# Side-chain replacements in a nanobody designed against a mycobacterial ABM domain

The target was an ABM domain-containing protein from Mycobacteriaceae, and the sequence used may represent one domain of it. The binding site combined a largely nonpolar set of strands, a helical stretch bearing charged and hydrophobic side chains, and adjoining loops.

Target sequence: MRRAAVVQYHTSADSAGHNRNLIEEVLIELAARDPGGLDYQVFQFEDGTGFLHLAVFDGTADPFADCAADREFHRELEQRLATPPIISRAMLIGAYFGRNR

Starting nanobody (VHH, 126 residues): QVQLVESGGGLVQPGGSLRLSCVASGFFGKLLSYSPMGWFRQAPGKEREGLSRIYAFKGVRTSYSDSVKGRFTISRDNAKNTVYLQMNSLKPEDTAVYYCARASMGDWSDEAFDYWGQGTQVTVSS

The predicted pose of the binder on its target:
Amino acid sequence: MRRAAVVQYHTSADSAGHNRNLIEEVLIELAARDPGGLDYQVFQFEDGTGFLHLAVFDGTADPFADCAADREFHRELEQRLATPPIISRAMLIGAYFGRNR
Amino acid sequence: QVQLVESGGGLVQPGGSLRLSCVASGFFGKLLSYSPMGWFRQAPGKEREGLSRIYAFKGVRTSYSDSVKGRFTISRDNAKNTVYLQMNSLKPEDTAVYYCARASMGDWSDEAFDYWGQGTQVTVSS
């Protein structure tokens, strides 16, 4: 059974664009390095400032350990936050990925 | 994954001091700096007791139970993902297993702590 982490927070309005750009760089680096062991999705809410990170792991390795963009995302993260992050552990109980079109 | 590992326990004489450490590791270890962290203890046959809490989001806030206030100090080192409990003027009634814990939300009541380390033994005796 795969373990997951769910992280939710809001940024300040002024920081939302920068926060999104930092997340996009993480996803670009993960795609290029292709470390495996991770399903990772990040959502920006329609309010523009809310973010949800969903990470599902296959094992105990940390796919972010050598990810420079992840270090940059965490640098000065507190300054971007309007709310403290809510960090939850979860278990993946199922998934469905249907294609439309 | 996140793990909390306590260390620094041991045997000490009354009036002595110990410093406990709690290291957060794993994927979201860096994010634990934005969670309330706490120290708890449980002696044999007693209920678990909250001792101290630290929350470092937008400024550092701490609290202490009356039983340890003035003797114990909580602190953290975010660069090391570590929370400390400095315990001074130890008494035999401080003998217990000491646990590090985190709360998943910004509420730091005892009920909000939902993730726990394995504990480290502290024994205060002559």
């Amino acid at each position: 059974m795969r373990r997951a982490a769910v992280v939710q927070y809001h940024t300040s309005a002024d920081s939302a664009g920068h926060n999104r750009n930092l997340i996009e760089e993480v996803l670009i680096e993960l795609a290029a390095r292709d470390p495996g062991g991770l399903d990772y999705q990040v959502f920006q809410f329609e309010d523009g400032t809310g973010f949800l990170h969903l990470a599902v792991f296959d094992g105990t390795a940390d796919p972010f350990a050598d990810c420079a963009a992840d270090r940059e995302f965490h640098r000065e993260l507190e300054q971007r936050l309007a709310t403290p992050p809510i960090i939850s552990r979860a278990m993946l109980i199922g998934a469905y990925f249907g294609r439309n079109r | 994954q996140v793990q909390l590992v306590e260390s620094g326990g041991g045997l000490v004489q009354p009036g002595g001091s110990l410093r406990l450490s709690c290291v957060a590791s794993g994927f979201f270890g860096k994010l634990l700096s934005y969670s309330p962290m706490g120290w708890f203890r449980q002696a044999p046959g007693k209920e678990r007791e909250g001792l101290s809490r630290i929350y470092a989001f937008k400024g550092v806030r701490t609290s202490y139970s009356d039983s340890v206030k003035g003797r114990f100090t909580i602190s953290r080192d975010n660069a090391k993902n570590t929370v400390y409990l400095q315990m001074n003027s130890l008494k035999p009634e401080d003998t217990a297993v000491y646990y590090c814990a985190r709360a998943s939300m910004g509420d730091w009541s005892d009920e909000a702590f939902d993730y726990w380390g394995q504990g480290t033994q502290v024994t205060v005796s002559s």

Numbering is sequential along each chain and follows no antibody scheme. All structures and effects on binding were computed rather than measured, each outcome reflecting how a predicted interface was assessed. Each design was compared with the parent sequence, meaning the best design up to that point.

In the starting model, CDR1 lay across the target's strands and helical stretch, CDR2 met the region from target E78 to P84, and CDR3 hydrogen-bonded to the backbone of target I87.

## F57L

The F57L change was predicted to hurt binding, and the starting sequence was kept. Binder F57, in CDR2, had rested against target E78, L81, T83 and P84. A flat ring may cover this loop better than a smaller, branched side chain, but the leucine design gave no reliable pose in which to check this.

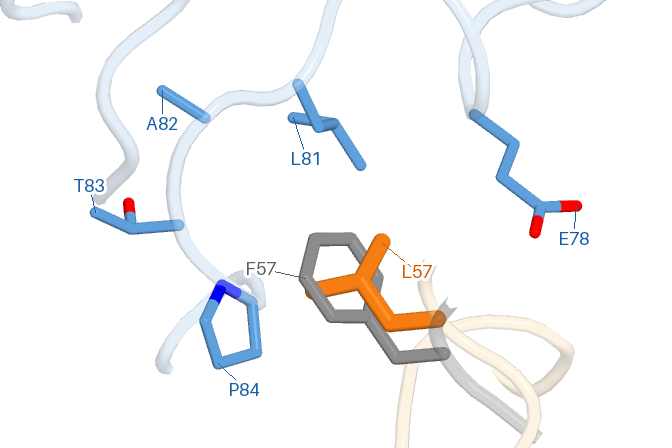
F57L beside target E78, L81, T83 and P84, with the old side chain in gray, the new one in orange and target residues in blue. Here and below, any dashes link polar atoms that lie close in one sampled model; only those that persist from model to model count as bonds in the text.

## L31Y

Once L31Y was in the sequence, predicted affinity was higher. In CDR1, leucine had touched target V7, H74 and I87. Tyrosine kept these contacts and also reached F73, L77 and P85, suggesting that its ring better filled the space between strands and helix. Binder F27 gained target V7 and Y40, and binder Q1 gained target F57. L31Y was carried forward.

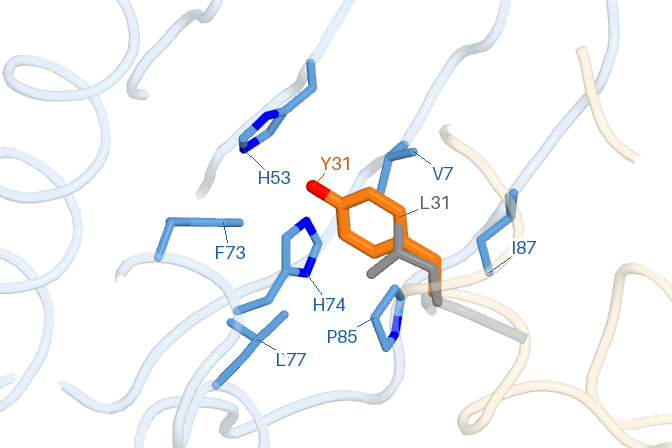
L31Y among target V7, F73, H74, L77, P85 and I87.

## S35L

Carrying S35L, the binder was expected to bind better than the parent sequence. The small CDR1 serine had only grazed target I87, whereas leucine lay against both P85 and I87, plausibly burying more nonpolar surface. Binder S104 gained a backbone hydrogen bond with target I87, although binder R102 lost its bond to that residue and Y31 no longer touched it. S35L joined L31Y in the parent sequence.

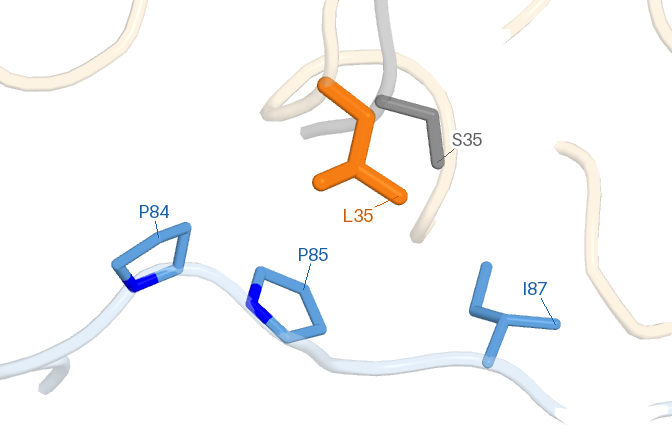
S35L next to target P84, P85 and I87.

## F27Y

F27Y left the nanobody a weaker predicted binder and was not kept. F27, in CDR1, had occupied a hydrophobic patch formed by target A5, V7, Y40, A55, F57 and F64. Tyrosine stayed there but lost V7 and Y40. Its hydroxyl may have been hard to accommodate, since burying a polar group without a partner is costly.

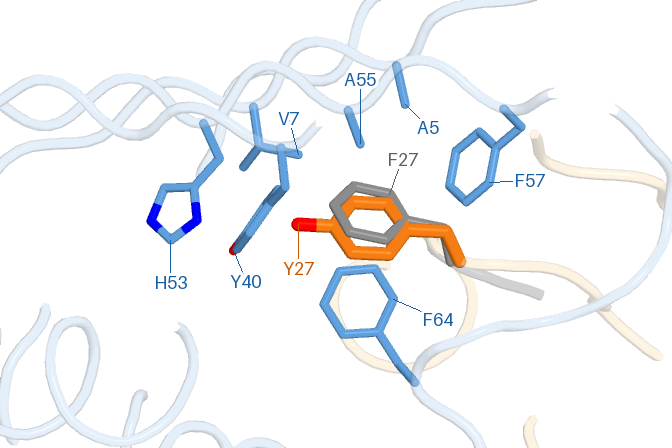
F27Y among target A5, V7, Y40, A55, F57 and F64.

## F57Y

Relative to the parent sequence, F57Y seemed to strongly disfavor complex formation in the model, and it was dropped. Both rings at this CDR2 position contacted target L81, T83 and P84. Elsewhere, binder L35 lost target P85, while binder K58 gained packing against target E78. These modest shifts did not explain so large a penalty.

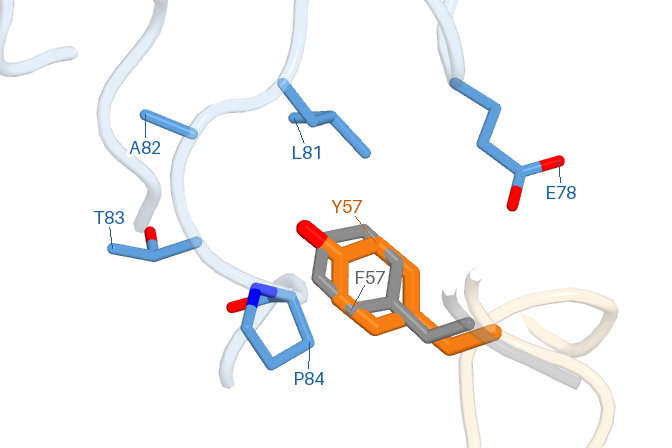
F57Y beside target L81, A82, T83 and P84.

## Y31L

The Y31L change, which restored the starting residue, was computed to hurt binding. Leucine held on to target V7 and H74 but gave up F73, L77 and P85. Binder F27 also lost target A5, and binder F28 lost target R89. The ring's broader reach thus appeared to matter with L35 present too, and Y31 stayed.

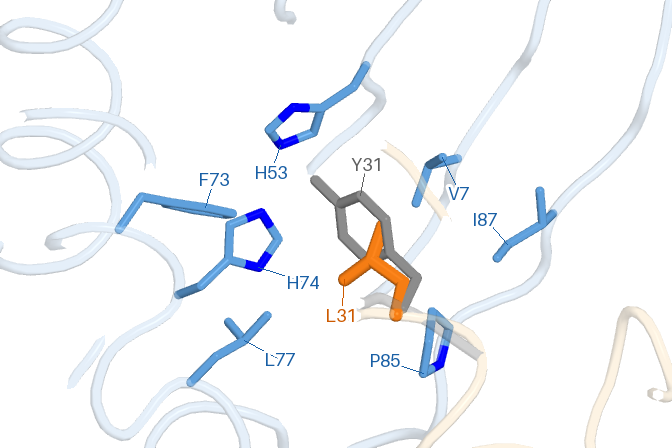
Y31L among target V7, F73, H74, L77 and P85.

## Y31N

With Y31N in the sequence, predicted affinity was much lower. Asparagine touched target H74 and hydrogen-bonded to it, but lost V7, F73, L77 and P85, and binder K30 lost its own contact with H74. The new polar bond apparently could not make up for the missing hydrophobic packing. The parent sequence was retained.

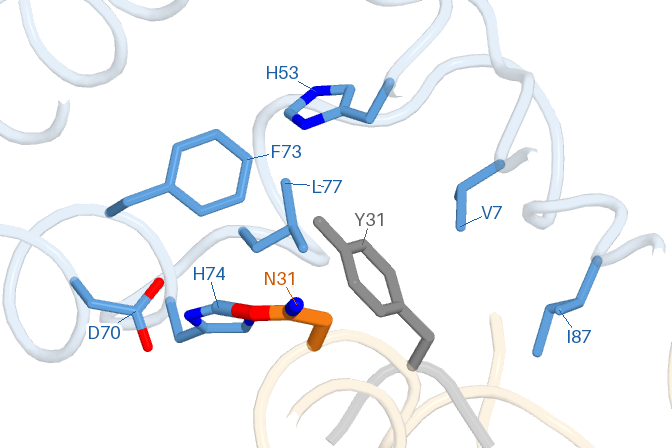
Y31N with target V7, D70, F73, H74 and L77.

## Y31D

Carrying Y31D, the binder was predicted to bind worse than the parent sequence, which was kept. Aspartate made only marginal contact with target H74, and a short, charged side chain probably suited this mostly nonpolar recess poorly. Binder F28 also shifted, leaving target A5, I87 and R89 for Y9, H53 and F73.

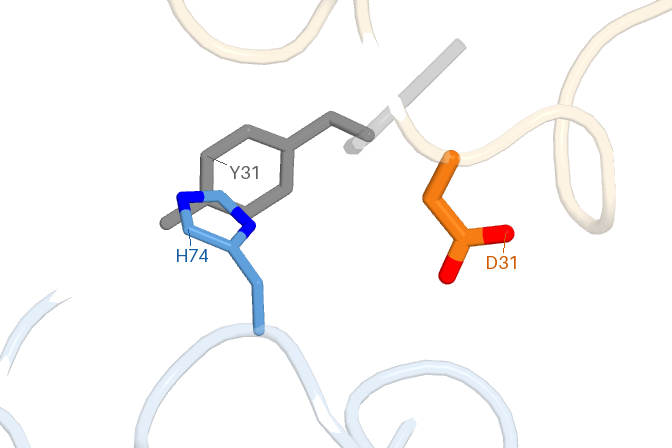
Y31D near target H74, with the previous binder superimposed on the new pose.

## Y34R

Y34R made for a much weaker binder in the prediction and was discarded. In CDR1, Y34 had lain against target L77, E78, L81 and P85. Arginine could in principle pair with E78, but the other neighbors were nonpolar and may have disfavored a charge. This remained conjecture, because the new complex could not be placed with confidence.

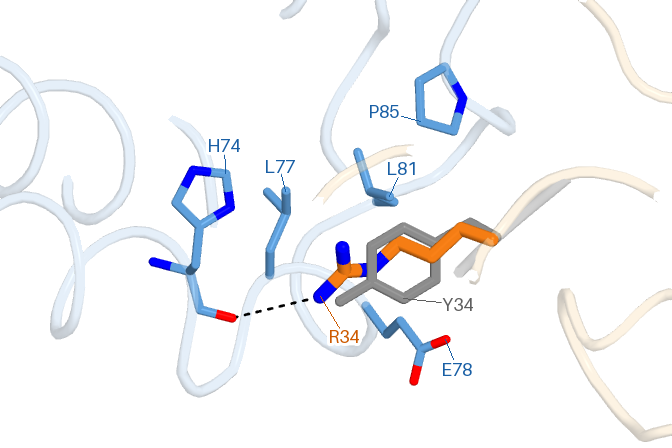
Y34R beside target L77, E78, L81 and P85.

## K58Y

Compared with the parent sequence, K58Y appeared to greatly disfavor the modelled complex, so lysine stayed. K58, in CDR2, had hydrogen-bonded through its backbone to target E78 and had also bonded to the backbone of target L81. Tyrosine bonded to the backbone of A82 instead, and binder L35 lost target P85. The flexible lysine may have fitted the polar groups of this loop better than a rigid ring.

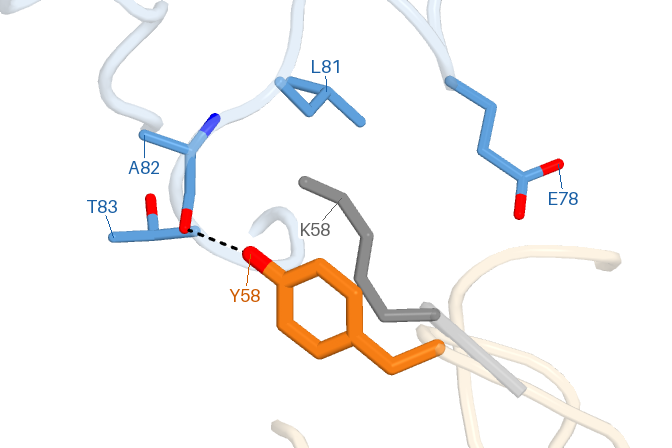
K58Y alongside target E78, L81, A82 and T83.

## L35V

The L35V change was expected to hurt binding and was not adopted. Valine kept target I87 but no longer reached P85, which binder Y31 also lost. Binder Y31 and R102 regained interactions with I87, evidently without compensating. Together with the serine result, this suggested that position 35 needed enough nonpolar length to span both target residues.

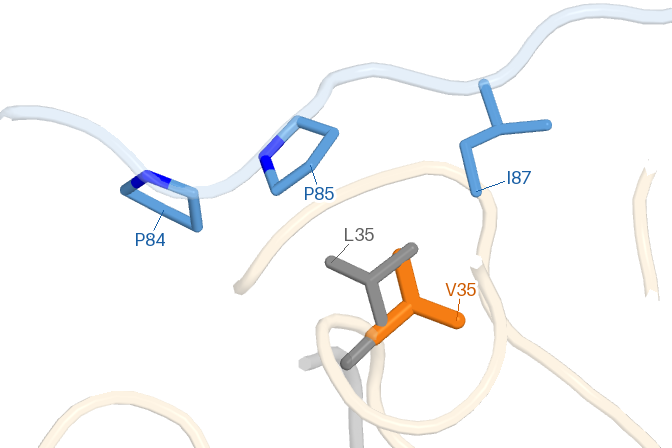
L35V next to target P84, P85 and I87.

## K30Y

Once K30Y was introduced, computed affinity was lower, and the parent sequence stood. Both residues at this CDR1 position leaned on target H74, so the contacts offered no direct explanation. Lysine had formed a salt bridge with target D70 in the starting model, and losing the positive charge near that residue may have contributed.

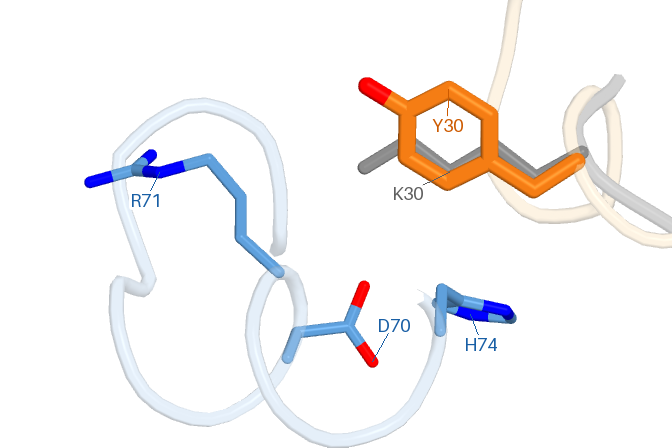
K30Y near target D70, R71 and H74.

## Y31V

Y31V left the design a weaker predicted binder and was set aside. Valine touched target P85 and I87 but none of V7, F73, H74 or L77. Hydrophobicity alone seemed insufficient when the side chain was too short to bridge to the helix.

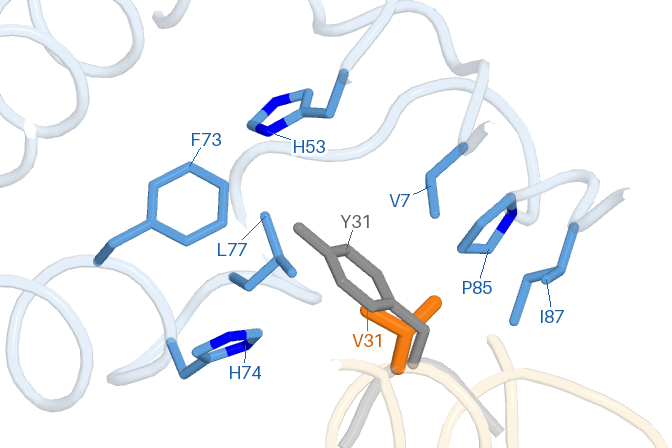
Y31V among target V7, F73, H74, L77, P85 and I87.

## Y31R

Relative to the parent sequence, Y31R was predicted to strongly disfavor complex formation. Arginine formed a salt bridge with target D70 and still touched H74, but lost V7, F73, L77 and P85. Binder F27 and F28 also lost target Y40 and R89, respectively. The ion pair appeared to be a poor exchange for aromatic packing, and Y31 was retained.

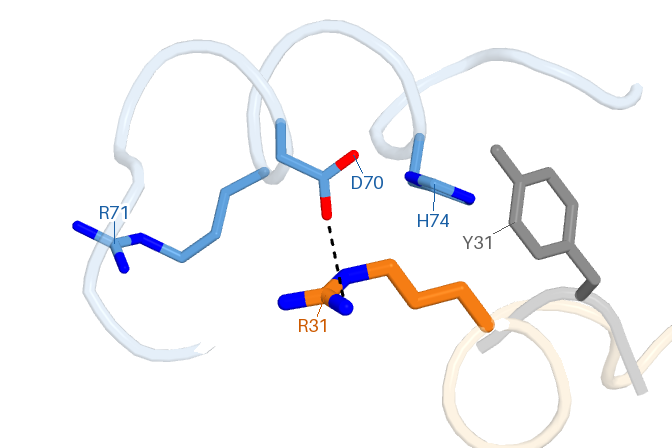
Y31R near target D70, R71 and H74, with the previous binder superimposed on the new pose.

## Y34L

The Y34L change was predicted to help binding and was carried forward. Leucine kept target L77, E78 and P85 while losing L81, and binder R102 gained packing against target I87. The contacts did not clearly explain the gain. One possibility is that a compact nonpolar side chain seated more easily here than either bulky tyrosine or charged arginine.

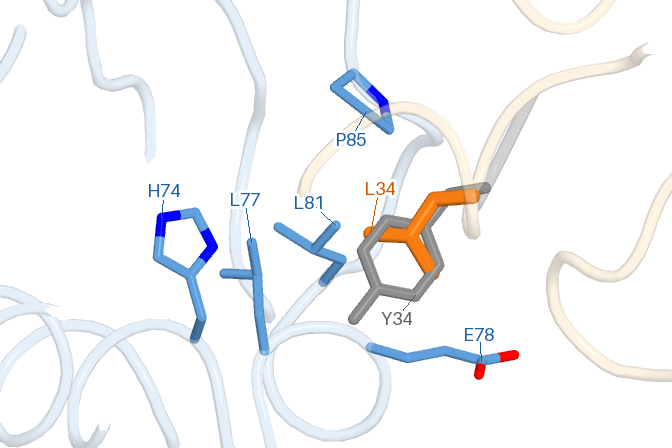
Y34L beside target L77, E78, L81 and P85.

## S104T

Carrying S104T, the binder was modelled as binding worse than the parent sequence, and serine was kept. Both residues at this CDR3 position touched target I87 and shared a backbone-to-backbone hydrogen bond with it. The losses lay elsewhere: binder F28 left target S88, binder R102 left target I87, and the salt bridge from binder K30 to target D70 disappeared. The added methyl group may have nudged the binder out of position.

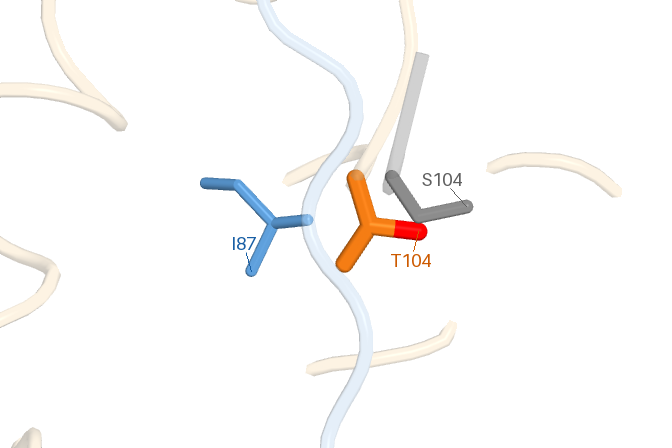
S104T against target I87.

## The combination of L31Y, Y34L and S35L

The best design overall carried L31Y, Y34L and S35L, all in CDR1. It was predicted to bind far better than the starting nanobody, and its interface was modelled with confidence.

Final sequence: QVQLVESGGGLVQPGGSLRLSCVASGFFGKYLSLLPMGWFRQAPGKEREGLSRIYAFKGVRTSYSDSVKGRFTISRDNAKNTVYLQMNSLKPEDTAVYYCARASMGDWSDEAFDYWGQGTQVTVSS

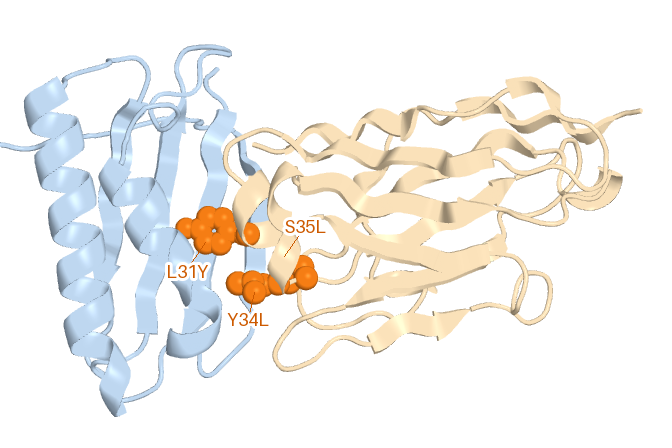
The whole final complex, with the target in pale blue, the binder in pale orange and side chains that differ from the start as orange spheres.

The predictions favored a broad hydrophobic CDR1 face with a particular size of side chain at each position. Phenylalanine suited binder position 27, on the patch around target A5, A55 and F64. Tyrosine suited position 31, linking target V7 to F73, H74 and L77, although no other aromatic residue was tried there. Leucine was preferred at 34, against target L77 and P85, and at 35, across target P85 and I87.

Around this core, the models favored phenylalanine at binder position 57 on the target's L81 to P84 loop, lysine at 30 near target D70, lysine at 58 beside target E78 and L81, and a small serine at 104 pairing with the backbone of target I87.

The predictions argued against adding a hydroxyl at binder position 27 or 57, shrinking 31, 35 or 57, placing a charge at 31 or 34, exchanging either lysine for tyrosine, and branching at 104. At position 31 especially, they preferred extensive nonpolar packing to a hydrogen bond or salt bridge gained at its expense.